# A nanobody against a RelE/StbE family toxin

The target is an archaeal mRNA interferase toxin of the RelE/StbE family, part of a type II toxin-antitoxin system. The site spans its N terminus, first strand and neighbouring helices.

Target sequence: MSYTARLSKSFIKSVKVFPKDVKERIAESVKEILSNPYSGVQLVGGLKGFWKKRIGKYRIVYEIDEDNKLVLFLDVGLRSKIYSRMKR

Starting nanobody: EVQLQESGGGLVQAGGSLRLSCAASGSIGDGNYQGWYRQAPGKQREVVAVITSDGRTHYVDSVKGRFTISRDNAKNTVYLQMNSLKPEDTAVYYCNVISFGGGLSQEWGKGTLVTVSS

Numbering runs sequentially along each chain rather than by an antibody scheme. All structures and effects on binding are computed estimates, not measurements.

Initially, the binder's CDR3 lays Ile98, Phe100, Leu104 and Gln106 on a largely hydrophobic surface running from target Leu7 to Val30. Its framework residues Tyr37 and Arg45 hydrogen-bond to the target's first strand. Each variant is built on the current lead, the best design so far.

## CDR3 and the target's helices

After changing glutamine 106 to leucine, predicted affinity is much lower. This CDR3 glutamine rests on target Leu7 and Ile12, and the variant has no reliable docked position. Leucine would seem to suit those neighbours, so the glutamine's shape or polar tip may matter.

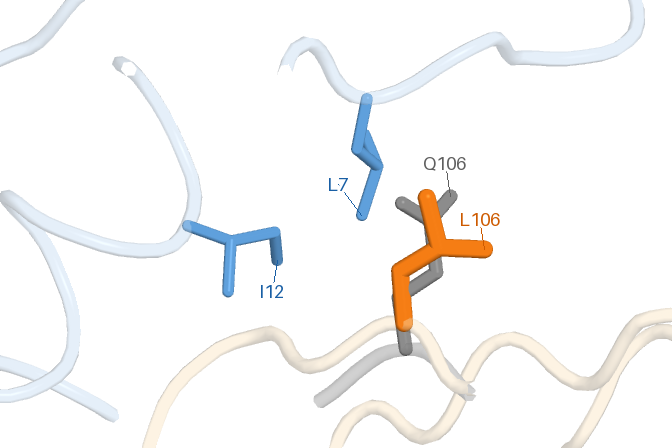
Glutamine 106 to leucine, overlaid on the earlier pose, with the old side chain gray, the new one orange and target Leu7 and Ile12 blue. Dashes in these pictures mark polar contacts in a single prediction; the text counts only contacts that most of the models share.

With arginine 56 to glutamine, phenylalanine 100 to asparagine and leucine 104 to histidine in place, modelled binding is far weaker than for the current lead. Binder Arg56, in CDR2, only grazes target Met1, but Phe100 covers target Ala27, Val30 and Lys31, and Leu104 sits among target Leu7, Phe11, Val15 and Ala27. Making both polar plausibly explains why no convincing complex forms.

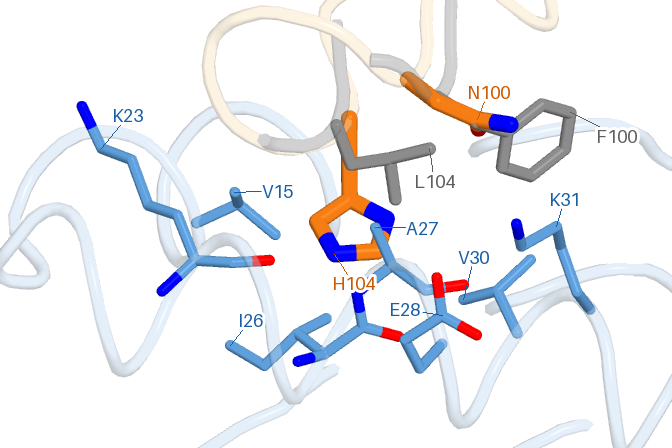
Leucine 104 to histidine and phenylalanine 100 to asparagine, overlaid on the earlier pose near target Val15, Ala27, Val30 and Lys31.

In CDR3, changing glycine 103 to serine sharply weakens predicted binding and leaves the docking uncertain. The glycine skims target Lys23, Glu24 and Ala27. There may be no room for a side chain, or the loop may need a backbone shape that glycine adopts most easily.

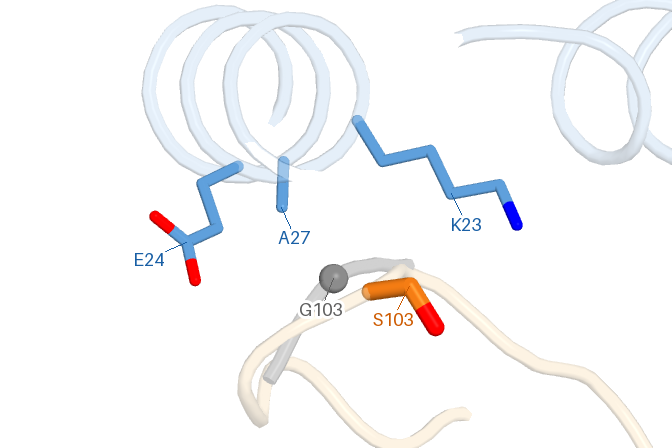
Glycine 103 to serine beside target Lys23, Glu24 and Ala27.

The expected effect on affinity of arginine 56 to lysine with phenylalanine 100 to tyrosine is strongly detrimental, and no dependable pose emerges. Lysine keeps the charge at a marginal contact, whereas tyrosine brings a hydroxyl to the patch around target Val30. The hydroxyl is the likelier cause, though it is not tested alone.

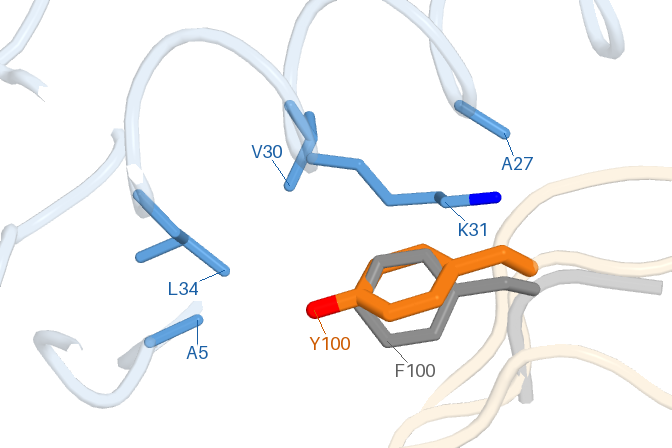
Phenylalanine 100 to tyrosine near target Ala27, Val30, Lys31 and Leu34.

Isoleucine 98 to leucine, phenylalanine 100 to methionine and glycine 102 to asparagine: computed binding deteriorates greatly, with no settled pose. Binder Ile98 lies against target Leu7, and Gly102 brushes target Glu24. Positions 98 and 100 stay hydrophobic, so either their shapes matter or the loop needs its glycine.

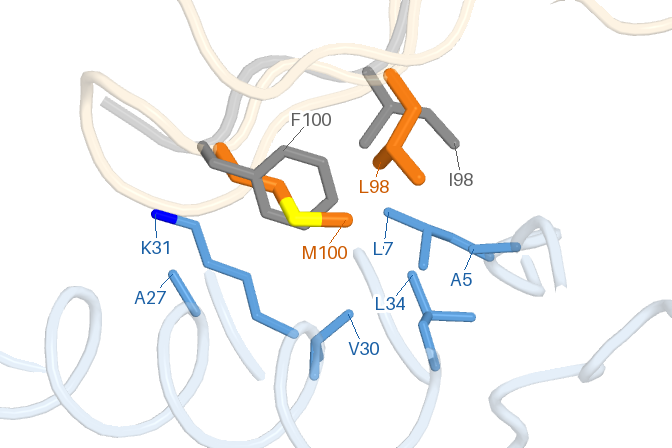
Phenylalanine 100 to methionine and isoleucine 98 to leucine near target Leu7, Ala27 and Val30.

## CDR1 and the loops around it

After changing asparagine 32 to tyrosine, predicted affinity is about the same. Neither side chain at this CDR1 position holds a steady target contact. Elsewhere, binder Arg56 gains a hydrogen bond to target Ser2, while binder Arg45 nears the like charge of target Arg6, perhaps offsetting it. The starting design remains the current lead.

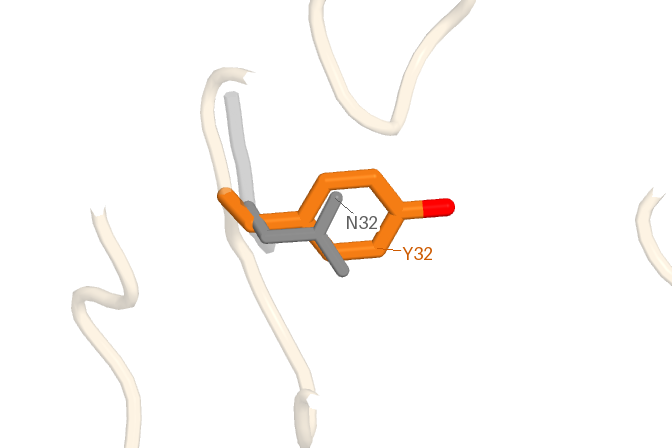
Asparagine 32 to tyrosine, with no target residue close enough to show.

With isoleucine 98 to asparagine, glycine 102 to glutamate and glycine 103 to leucine in place, modelled binding is much weaker and the docking unresolved. Target Leu7 loses a hydrophobic partner, an acid is introduced beside target Glu24, and bulk is added where the loop passes the helix. Any of these could be responsible.

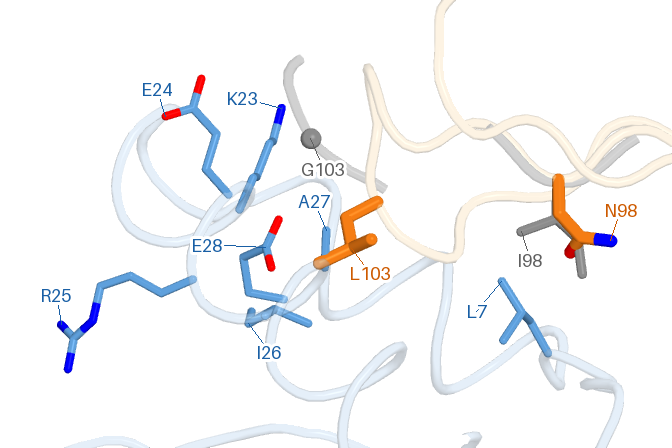
Glycine 103 to leucine and isoleucine 98 to asparagine, overlaid on the earlier pose near target Leu7, Lys23, Glu24 and Ala27.

Across CDR1 and CDR3, changing tyrosine 33 to lysine and isoleucine 98 to methionine greatly weakens predicted binding, leaving no credible pose. A charged chain replaces the ring against target Leu34, and a flexible one replaces the branched contact with target Leu7. Their effects cannot be separated.

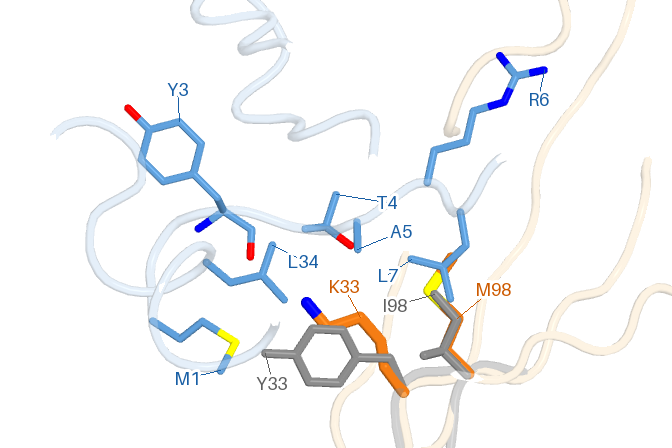
Tyrosine 33 to lysine and isoleucine 98 to methionine, overlaid on the earlier pose near target Thr4, Leu7 and Leu34.

The expected effect on affinity of glycine 31 to aspartate with arginine 56 to lysine is beneficial. The glycine has no steady partner, but binder Asp31 lies against target Lys31 and forms a salt bridge. Binder Lys56 merely brushes target Ser2, so the charge pair is the more plausible source of the gain. Both changes enter the current lead.

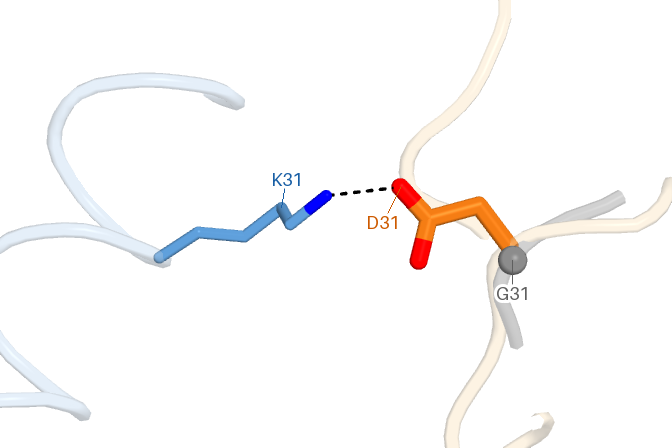
Glycine 31 to aspartate beside target Lys31.

Tyrosine 33 to phenylalanine, histidine 58 to asparagine and glutamine 106 to glutamate: computed binding falls far below the current lead, and placement becomes unreliable. In that lead, binder Tyr33 and His58 hydrogen-bond to the backbone of target Tyr3 and Asn68, respectively. The variant alters both and puts a charge beside target Leu7 and Ile12, so the cause is ambiguous.

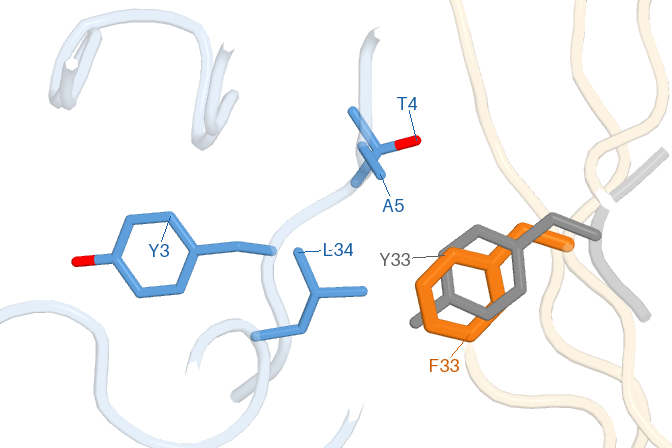
Tyrosine 33 to phenylalanine near target Tyr3, Thr4, Ala5 and Leu34.

After changing aspartate 31 to histidine and glycine 103 to asparagine, predicted affinity is much lower, with no well-defined complex. Histidine lacks the negative charge that pairs with target Lys31. The glycine change might suffice alone, given the result with serine there.

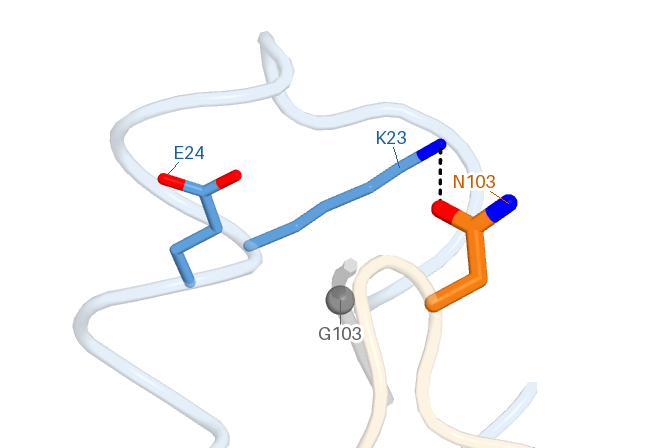
Glycine 103 to asparagine beside target Lys23 and Glu24.

## The target's N terminus and the Lys31 patch

With asparagine 32 to tyrosine, glutamine 34 to methionine and threonine 52 to asparagine in place, modelled binding is stronger than for the current lead. Binder positions 32 and 34 make no lasting target contact before or after. In CDR2, Asn52 reaches target Met1, which the threonine does not, and Lys56 now rests on it too. Better coverage of the N terminus may explain the gain, though no change is isolated. All three are carried forward.

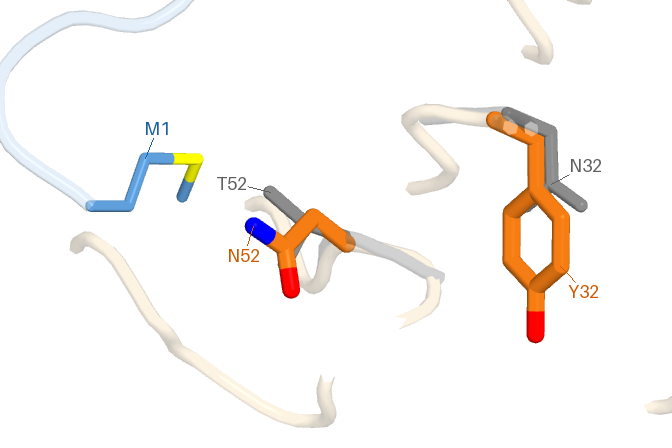
Threonine 52 to asparagine and asparagine 32 to tyrosine, with target Met1.

In CDR1 and CDR3, changing tyrosine 33 to tryptophan and phenylalanine 100 to isoleucine markedly weakens predicted binding. Binder Tyr33 contacts target Met1, Thr4 and Leu34 and bonds to the Tyr3 backbone, whereas tryptophan keeps only Thr4. Binder Ile100 retains target Ala27 and Lys31 but loses Val30. The backbone hydrogen bond from binder Arg45 to target Arg6 also disappears. New contacts elsewhere, including binder Val47 on target Asn68, apparently do not compensate.

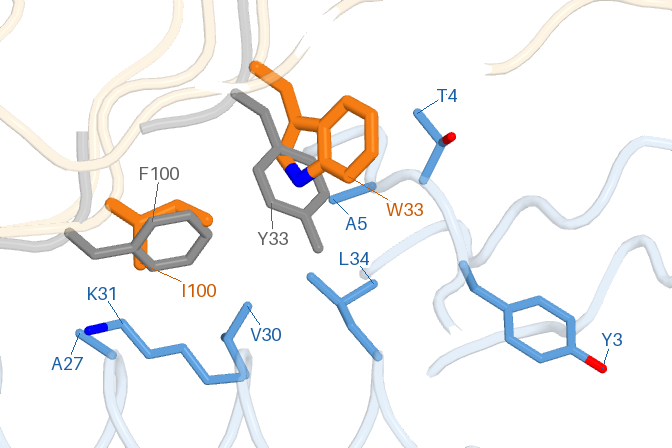
Tyrosine 33 to tryptophan and phenylalanine 100 to isoleucine near target Thr4, Ala27, Val30 and Lys31.

The expected effect on affinity of tyrosine 33 to arginine with phenylalanine 100 to leucine is severely detrimental, and docking is inconclusive. A long, charged side chain may fit poorly between target Thr4 and Leu34, and leucine may cover Val30 less well than a flat ring.

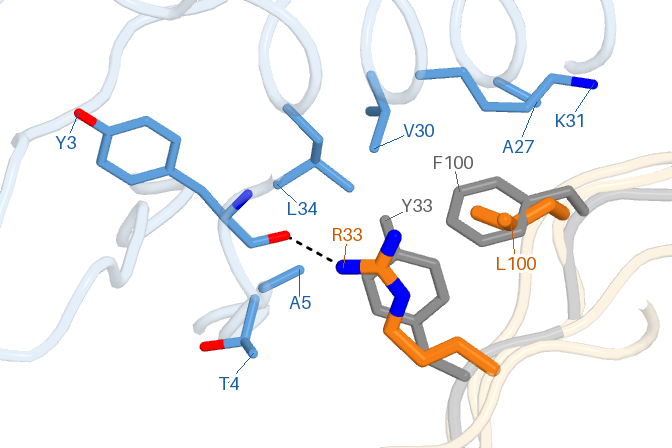
Tyrosine 33 to arginine and phenylalanine 100 to leucine near target Thr4, Val30 and Leu34.

Aspartate 31 to valine: computed binding deteriorates sharply, with no trustworthy pose. Valine cannot form the salt bridge to target Lys31. The starting design docks with glycine here, so valine's branched, nonpolar bulk may carry a further cost.

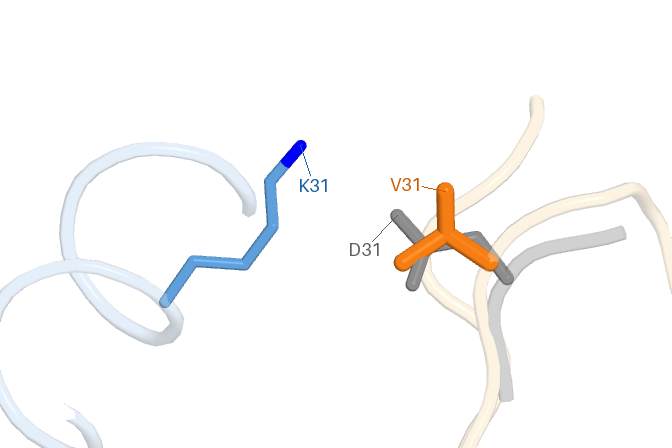
Aspartate 31 to valine beside target Lys31.

After changing tyrosine 33 to asparagine, predicted affinity is higher. The smaller residue only grazes target Met1, Thr4, Ala5 and Leu34. Binder Asn52 takes over the hydrogen bond to the target's Tyr3 backbone, and also packs against and bonds to Thr4. Removing the ring seems to let CDR2 settle onto the strand, although binder Lys56 leaves target Met1 and binder His58 loses its bond to target Asn68. This variant becomes the current lead.

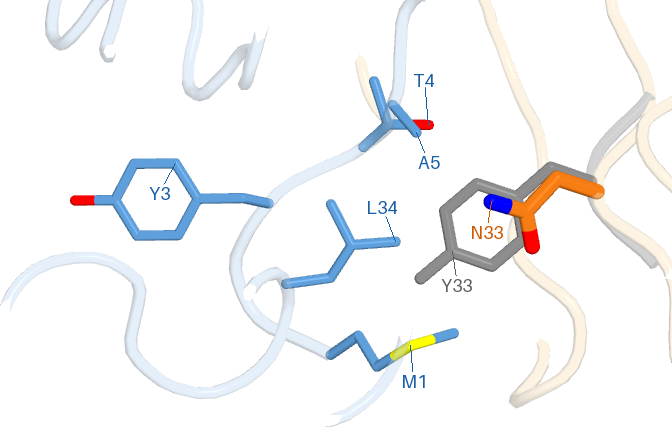
Tyrosine 33 to asparagine near target Met1, Tyr3, Thr4, Ala5 and Leu34.

With phenylalanine 100 to aspartate in place, modelled binding is far weaker and the variant finds no clear pose. The ring lies on target Val30 and Lys31. An acid could in principle pair with that lysine, but the result suggests this spot needs nonpolar cover.

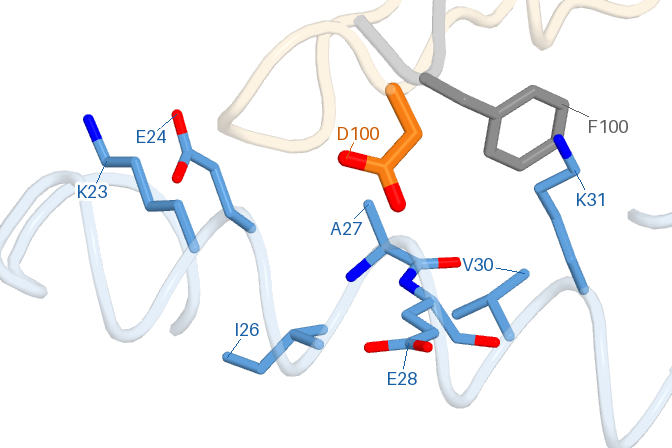
Phenylalanine 100 to aspartate, overlaid on the earlier pose near target Ala27, Glu28, Val30 and Lys31.

## What this target wants

The best design overall carries Asp31, Tyr32, Asn33, Met34, Asn52 and Lys56. Its interface is confidently modelled, and its predicted binding is far better than at the start.

Final nanobody: EVQLQESGGGLVQAGGSLRLSCAASGSIGDDYNMGWYRQAPGKQREVVAVINSDGKTHYVDSVKGRFTISRDNAKNTVYLQMNSLKPEDTAVYYCNVISFGGGLSQEWGKGTLVTVSS

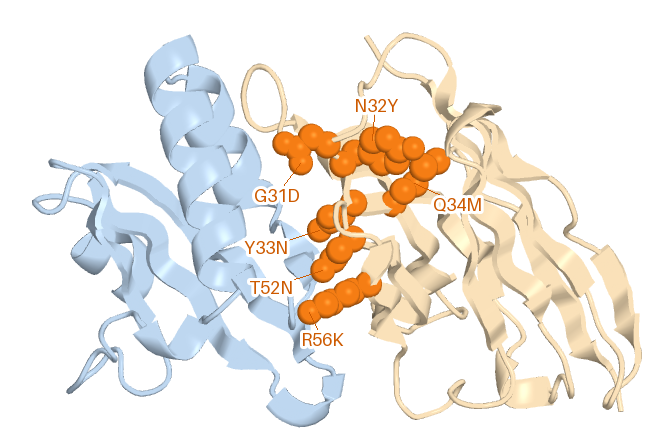
The final complex, with the target pale blue, the binder pale orange and side chains that differ from the start as orange spheres.

The predictions favor keeping the CDR3 surface: Ile98 on target Ala5 and Leu7, Phe100 on Val30 and Lys31, Leu104 among Leu7, Phe11, Val15 and Ala27, and Gln106 on Leu7 and Ile12. The evidence is most direct for Phe100, Gln106 and the neighbouring Gly103, since Ile98 and Leu104 change only in combinations.

They also favor an acid at binder position 31, facing target Lys31, and small polar residues along the target's N terminus. There, Asn33 appears to leave room for Asn52 to bond to target Tyr3 and Thr4. Binder Asp54 bonds to the target's Met1 backbone, Val50 and His58 cover Thr4, and Tyr37 and Arg45 hold Arg6.

The changes to avoid, on these predictions, are a side chain at binder position 103, a charge in place of Phe100, and nonpolar replacements for Asp31 or Gln106. Large or positively charged replacements at position 33 also look unpromising, though they appear only alongside other changes.